Mutating a minibinder against DNA polymerase III subunit psi

The target was the bacterial DNA polymerase III subunit psi, with this sequence: MLTPEIKTNLILKEIGIKRYSLRTNSDQSLQKKLHLYQKGNILALLENPFRDFNDQYKDLLRAIISSTNLDKGKEINKTITYCSNNELVEEIKDFEKLKLIIFFGKNSFEYNLDCPFIKAPSLNNLANDKNLKKNLWLDIKQNLKID

The starting minibinder had this sequence: SEEEEEEEREDAEELLRLIREIIRRFRERLEADPEIPPEEIEELYRRLLHQIEGLVRFRDIESEELREWLRRRLEELLFELHEFVRRAIRERRQ

Folding the sequences together gives this model.
Amino acid sequence: MLTPEIKTNLILKEIGIKRYSLRTNSDQSLQKKLHLYQKGNILALLENPFRDFNDQYKDLLRAIISSTNLDKGKEINKTITYCSNNELVEEIKDFEKLKLIIFFGKNSFEYNLDCPFIKAPSLNNLANDKNLKKNLWLDIKQNLKID
Amino acid sequence: SEEEEEEEREDAEELLRLIREIIRRFRERLEADPEIPPEEIEELYRRLLHQIEGLVRFRDIESEELREWLRRRLEELLFELHEFVRRAIRERRQ
């Protein structure tokens, strides 16, 4: 037996109109934007598009990526929207031949894929703190098994 | 402070050791496989230099004295590396 609310949602779905949730304190997160930058076998997850960073932050990201020797190959920029970790994981799975993923910035993302994943400070914080840079390199070294 | 200077000196020495190790692995790769063609050696060499530059920029050393010390040590290593690569290419073109 269909309730009136369920019946209404089925009708709206058939005509291609989405409907807002009626629950207070919606379980649905606000959509988030994430800017994906791939260079070769490395994927950087950024809170801002790569092209919008100033030269200092662009140069720092390039240095981090080149230090891995995993950056031979194509350069891809993509902006995605997502509501859940599952949606983000599905977007990441579309990228080919990844060997390292680094998320720069504040995040609560729980990530469980076969590819190594590093949570890093924002590029702004990294640029202003040599100890954060050292810690990030140690994380990279450990995840890539560079002795 | 004296403690900060000592820590940065240790960081610079560790960075130099890492670069020496990367160069050593590259040399061993070329010595182990004489079939690598010259054009591929040139590409591997360019990528090695690209990686070394990235490491130096990423692990930025703030002290000017340590940067100059590191620069001199790197010039010596990179000169020896360049000569090794030239020789490796020449031997394969014979």
């Amino acid at each position: 037996m269909l309730t009136p609310e369920i019946k209404t949602n089925l009708i709206l779905k058939e005509i291609g109109i989405k409907r807002y949730s009626l629950r207070t304190n919606s379980d649905q997160s606000l959509q988030k934007k994430l800017h994906l930058y791939q260079k070769g076998n490395i994927l950087a997850l950024l809170e801002n598009p790569f092209r919008d960073f100033n030269d200092q932050y662009k140069d720092l990201l390039r240095a981090i990526i080149s230090s891995t020797n995993l950056d031979k190959g194509k350069e891809i920029n993509k902006t995605i929207t997502y509501c859940s970790n599952n949606e983000l994981v599905e977007e990441i799975k579309d990228f080919e031949k990844l060997k390292l993923i680094i998320f720069f910035g504040k995040n609560s993302f729980e990530y469980n894929l076969d590819c190594p994943f590093i949570k890093a400070p924002s590029l702004n914080n990294l640029a202003n703190d040599k100890n954060l840079k050292k810690n990030l390199w140690l994380d990279i070294k450990q995840n890539l098994k560079i002795d | 402070s004296e403690e900060e200077e000592e820590e940065e000196r240790e960081d610079a020495e560790e960075l130099l050791r890492l670069i020496r190790e990367i160069i050593r692995r590259f040399r061993e790769r070329l010595e182990a496989d004489p079939e690598i063609p010259p054009e591929e050696i040139e590409e591997l060499y360019r990528r090695l230099l690209h990686q070394i530059e990235g490491l130096v920029r990423f692990r930025d050393i703030e002290s000017e004295e340590l940067r100059e010390w590191l620069r001199r040590r790197l010039e010596e290593l990179l000169f020896e590396l360049h000569e090794f690569v030239r020789r490796a290419i020449r031997e394969r073109r014979q």

Every structure and effect described here came from comparing computer predictions, and none was measured.

1. The first mutant carried L18F, in the binder's first helix, and computed binding went up sharply. The leucine had rested against the target's W137. The phenylalanine kept that contact and also reached the target's K141, probably because a broad ring could cover more of the tryptophan and the lysine's hydrocarbon stem. This mutant became the current lead.

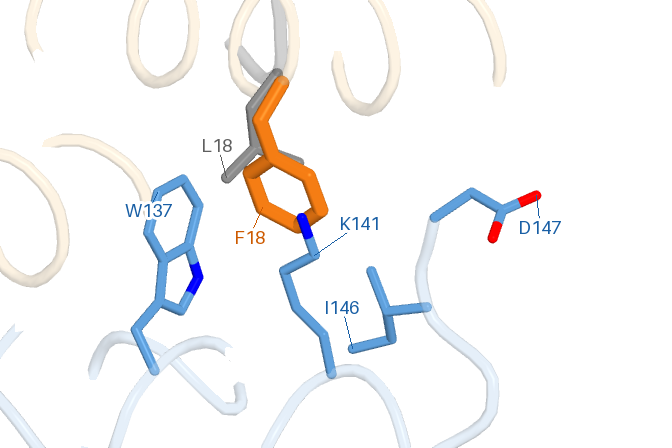
L18F beside target residues W137, K141, I146 and D147, with the old side chain in gray, the new one in orange and the target's residues in blue. Throughout, dashed lines are the polar contacts of just the one model drawn; some don't hold up in repeat predictions, and the text doesn't count them.

2. Pairing E14K in the first helix with L55Y in the second sent computed binding far down. E14 had lain against the target's W137 and formed a salt bridge with its K141, whereas the lysine found no lasting partner. The tyrosine met the same target residues as the leucine, S67 and W137. New contacts appeared with the target's K130 and K134, but the binder's F18 lost K141. Charge reversal and added bulk were both plausible causes, and the lead stayed as it was.

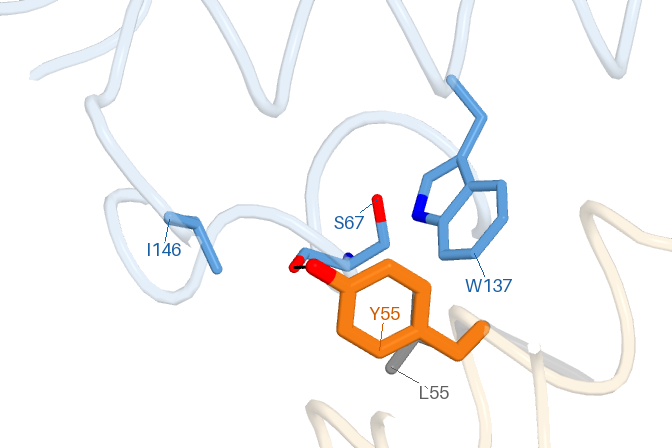
L55Y with target residues S67, W137 and I146.

3. With R47Q and R59L, both in the second helix, computed binding held about level. R47 had a hydrogen bond to N69 and a salt bridge to D71 in a target loop, which the shorter, neutral glutamine only brushed. At binder position 59, leucine kept the arginine's contact with the target's W137 but not with K134. Either these contacts mattered little or the mutations offset each other. Neither was kept from this mutant.

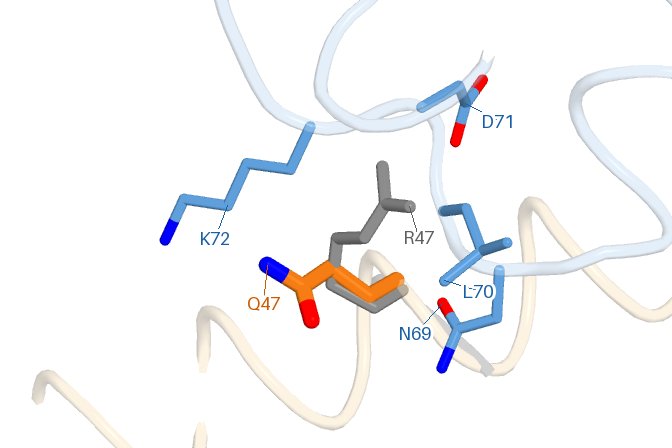
R47Q with target residues N69, L70, D71 and K72.

4. Computed binding went down when L15I in the first helix was combined with G54E in the second. Isoleucine lost the leucine's contact with the target's W137. The glycine had only grazed the target's A63, S66 and S67, while glutamate pressed against A63 and S66, and the binder's nearby H50 traded its hydrogen bond to the target's D71 for one to S66. Crowding at position 54 may have contributed, but so may the loss at 15. Both mutations were dropped.

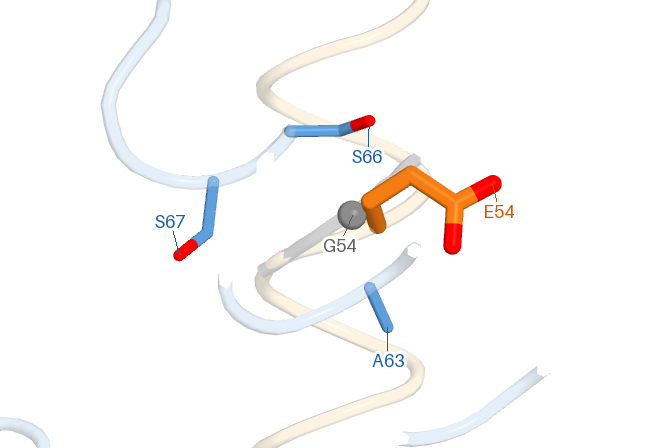
G54E with target residues A63, S66 and S67.

5. The next mutant, F58W with R59Q, brought a steep fall in computed binding. F58, on the second helix, had nestled among the target's A63, I64, K133, L136 and W137, with R59 alongside against K134 and W137. The mutant could not be placed reliably on the target, so its contacts were unknown. Tryptophan may have been too large for that mostly nonpolar pocket, although the glutamine could have shared the blame. The current lead was retained.

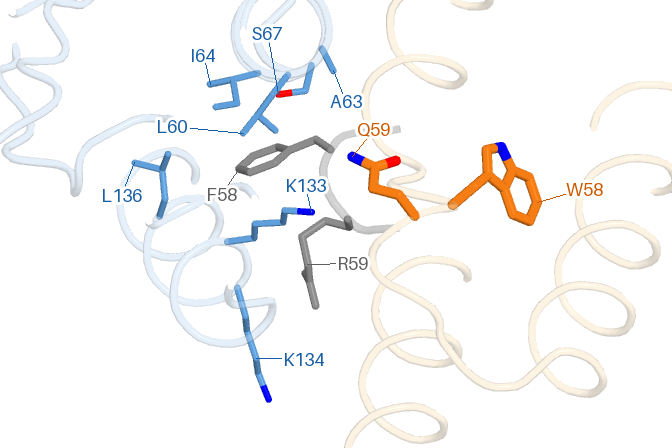
F58W and R59Q laid onto the earlier design's pose, with target residues L60, A63, I64, S67, K133, K134 and L136.

6. For L55N together with R59L, computed binding went up. L55 had simply leaned on the target's S67 and W137; asparagine made hydrogen bonds to the S67 backbone and to W137. L59 touched the target's K134 and W137, as the arginine had. The binder's F58 also reached the target's I140, and its E14 gained a salt bridge to K134. The hydrogen bonds offered an appealing explanation, since R59L had brought no gain in mutant 3, but neither mutation was tested alone. Both joined L18F in the current lead.

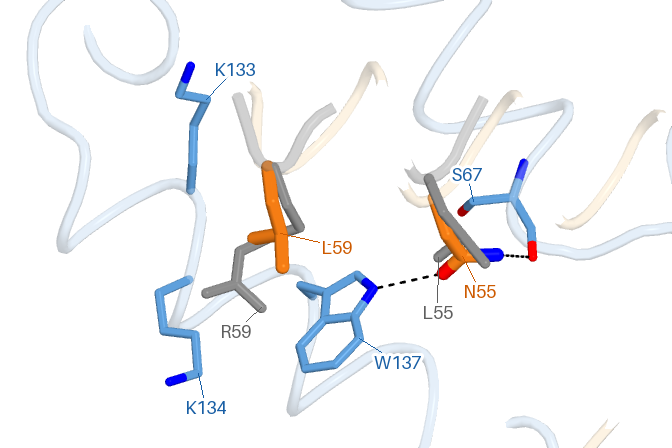
R59L and L55N with target residues S67, K133, K134 and W137.

7. L15F, on its own, lowered computed binding. In the current lead, L15 only skimmed the target's W137, and the phenylalanine made fuller contact. Around it, however, the interface changed: the binder's R57 gained contacts, its F58 exchanged the target's A63 for S67, and salt bridges from its E14 and E43 to the target's K134 and K72 disappeared. The ring seemed to cost more in the surrounding fit than it earned, so leucine stayed.

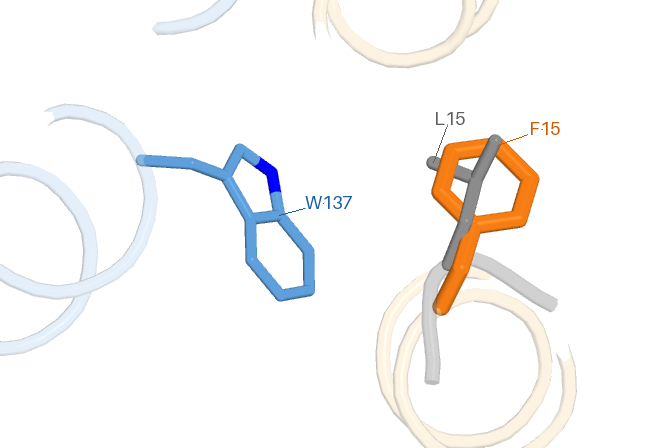
L15F with target residue W137.

8. Combining E7Q and L59M left computed binding essentially unchanged. Position 7, early in the first helix, sat at the fringe of the interface, where glutamate had just reached the target's N131 and glutamine just reached K134. Methionine, another nonpolar side chain, took over the leucine's contacts with the target's K134 and W137. Little had changed chemically at the contact surface, and the lead did not change either.

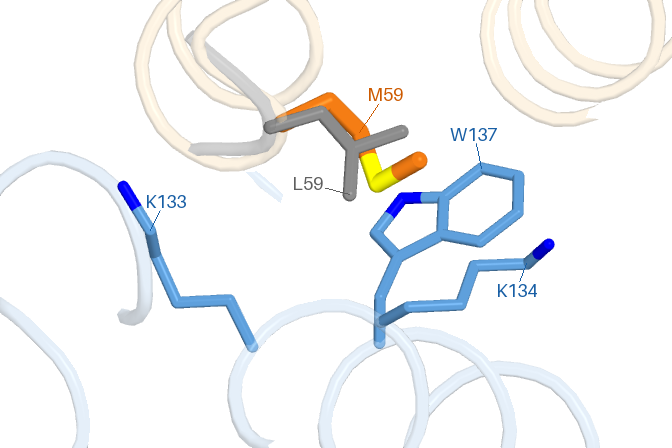
L59M with target residues K133, K134 and W137.

9. F18W with E62D produced no clear movement in computed binding. Like the phenylalanine, tryptophan covered the target's W137 and K141, but it touched L144 and K145 in place of I146. In the binder loop after the second helix, aspartate formed a salt bridge with the target's K130, which the glutamate had hardly reached. Position 18 appeared to have room for a larger ring, though the pair offered no net benefit and was set aside.

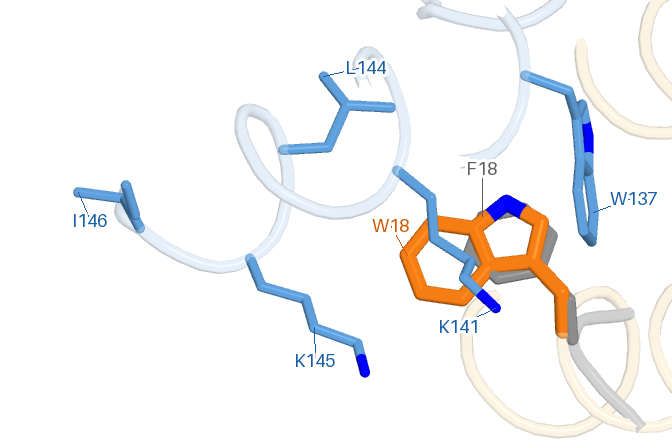
F18W with target residues W137, K141, L144, K145 and I146.

10. After N55D, computed binding stayed about where it was. Aspartate kept the hydrogen bond to the target's W137, lost the one to the S67 backbone and gained a salt bridge with K141. Meanwhile, the binder's E14 lost its own bridge to that lysine, and among other adjustments its Q51 lost a hydrogen bond to the S67 backbone. Gains and losses apparently balanced, suggesting that either small polar side chain suited the site. The current lead kept N55.

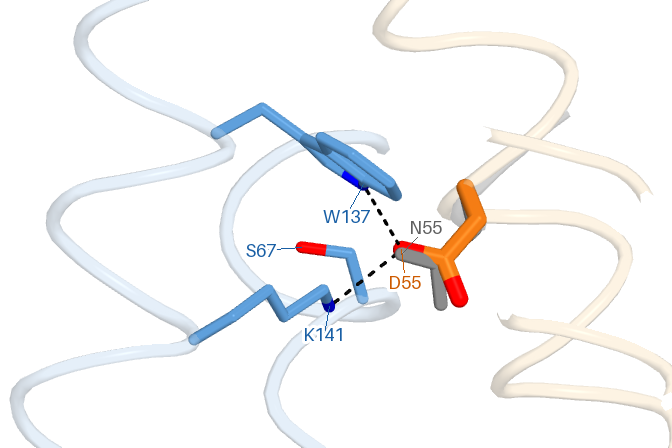
N55D with target residues S67, W137 and K141.

11. A mutant with R47Q and H50N, about a turn apart on the second helix, showed much the same computed binding as the current lead. Glutamine again gave up the arginine's bonds to the target's N69 and D71. Asparagine preserved the histidine's hydrogen bond to D71 but no longer lay against the target's S66. Together with mutant 3, this suggested that R47 added little, perhaps because water competes well for exposed polar groups. The pair was not carried forward.

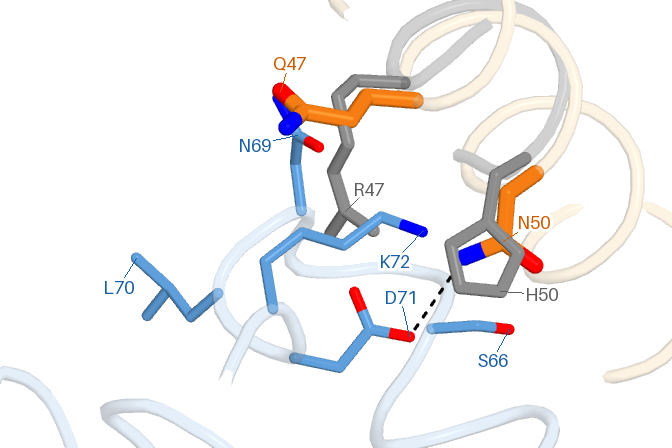
R47Q and H50N with target residues S66, N69, L70, D71 and K72.

12. Computed binding was likewise flat for E8M, in the first helix. The glutamate had formed a salt bridge with the target's K130, and methionine made no consistent contact with the target at all. This peripheral charge pair therefore looked dispensable, but removing it gained nothing, and E8 remained.

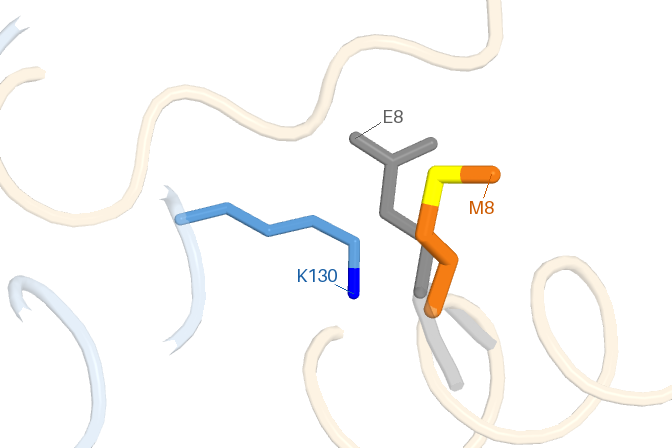
E8M with target residue K130.

13. G54F drove computed binding a long way down. Where glycine had sat just within reach of the target's A63, S66 and S67, the ring pushed against A63 and S66, and the binder shifted on the target. Its E43 lost the salt bridge to the target's K72, its H50 lost the hydrogen bond to D71, and its F58 lost A63. As mutant 4 had hinted, the helices probably came too close here to admit a sizeable side chain. Glycine was kept.

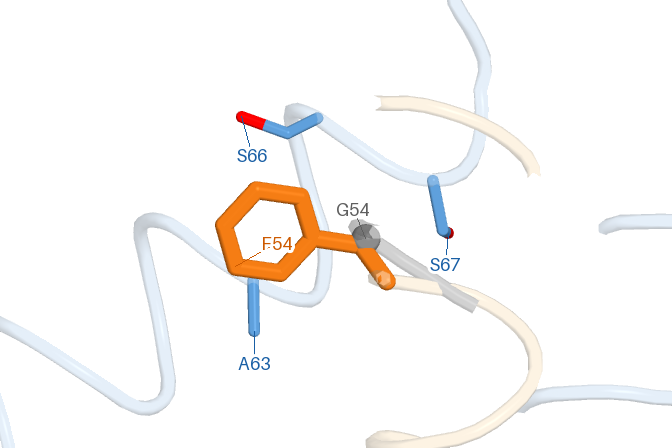
G54F with target residues A63, S66 and S67.

14. A large drop in computed binding followed F58R. The phenylalanine had filled the pocket formed by the target's A63, I64, K133, L136, W137 and I140, and with arginine no dependable arrangement of the complex emerged. Burying a positive charge among nonpolar groups, next to a lysine, would be costly. Both mutants that replaced F58 had fallen steeply, suggesting that the pocket was selective for shape as well as chemistry. F58 stayed in the lead.

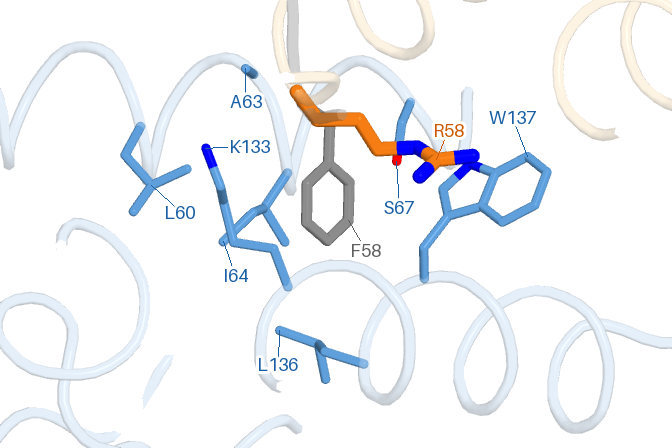
F58R laid onto the earlier design's pose, with target residues L60, A63, I64, S67, K133, L136 and W137.

15. Tested alone, L59M made no appreciable difference to computed binding. Methionine lay against the target's K134 and W137 just as leucine did, in agreement with mutant 8. Either side chain seemed able to supply a hydrocarbon surface there, and the current lead kept leucine.

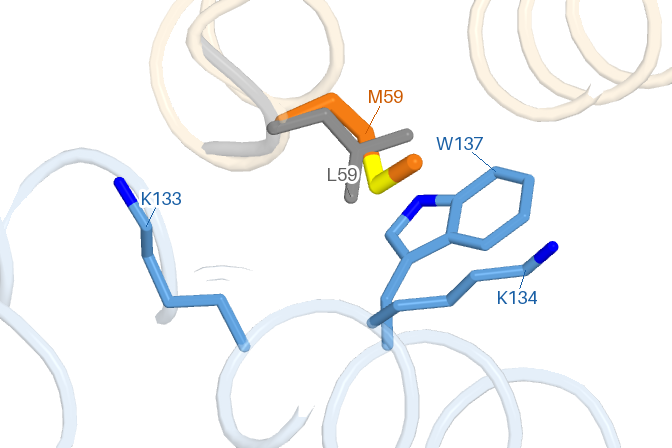
L59M with target residues K133, K134 and W137.

16. With H50Q, computed binding neither rose nor fell noticeably. The histidine had rested on the target's S66 and formed a hydrogen bond to D71; glutamine only brushed S66. The binder's E43 also lost the target's K72, and its F58 lost A63. The same contacts had vanished in mutant 13, so their loss alone probably did not explain that steep fall. This mutation was not adopted.

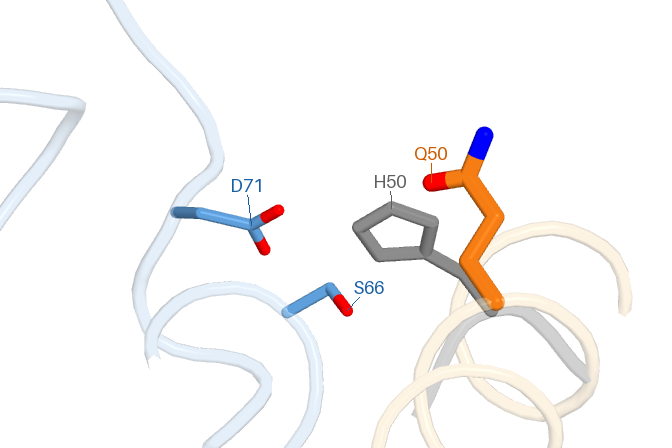
H50Q with target residues S66 and D71.

The best design overall was mutant 6, carrying L18F, L55N and R59L. Its computed binding was far above that of the starting design, and its interface was predicted with confidence. Its sequence was: SEEEEEEEREDAEELLRFIREIIRRFRERLEADPEIPPEEIEELYRRLLHQIEGNVRFLDIESEELREWLRRRLEELLFELHEFVRRAIRERRQ

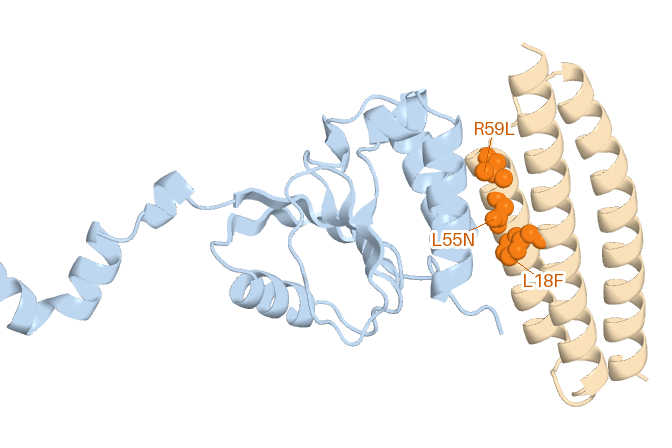
The whole final complex, with the target in pale blue, the binder in pale orange and the side chains that differ from the start as orange spheres.

For this target, the predictions favored a binder built around the target's W137 and the nonpolar pocket beside it. They called for phenylalanine at binder position 58 to fill that pocket, and an aromatic ring at 18 to cover the target's W137 and K141. At binder position 55, they favored a small polar residue, asparagine or aspartate, able to hydrogen bond to W137, with leucine or methionine next to it at 59. Glycine at 54 appeared to let the helices approach closely.

The binder's acidic D11 and E14 complemented the target's K134 and K141, though their worth was never isolated. Toward the edges, binder positions 7, 8, 47, 50 and 62 tolerated the changes tried, and making or breaking a salt bridge there had little predicted effect. The predictions argued against bulk at binder position 54, a positive charge at 58 and phenylalanine at 15. Tryptophan at 58, lysine at 14, tyrosine at 55 and isoleucine at 15 also warranted caution, although each had lowered computed binding only alongside another mutation.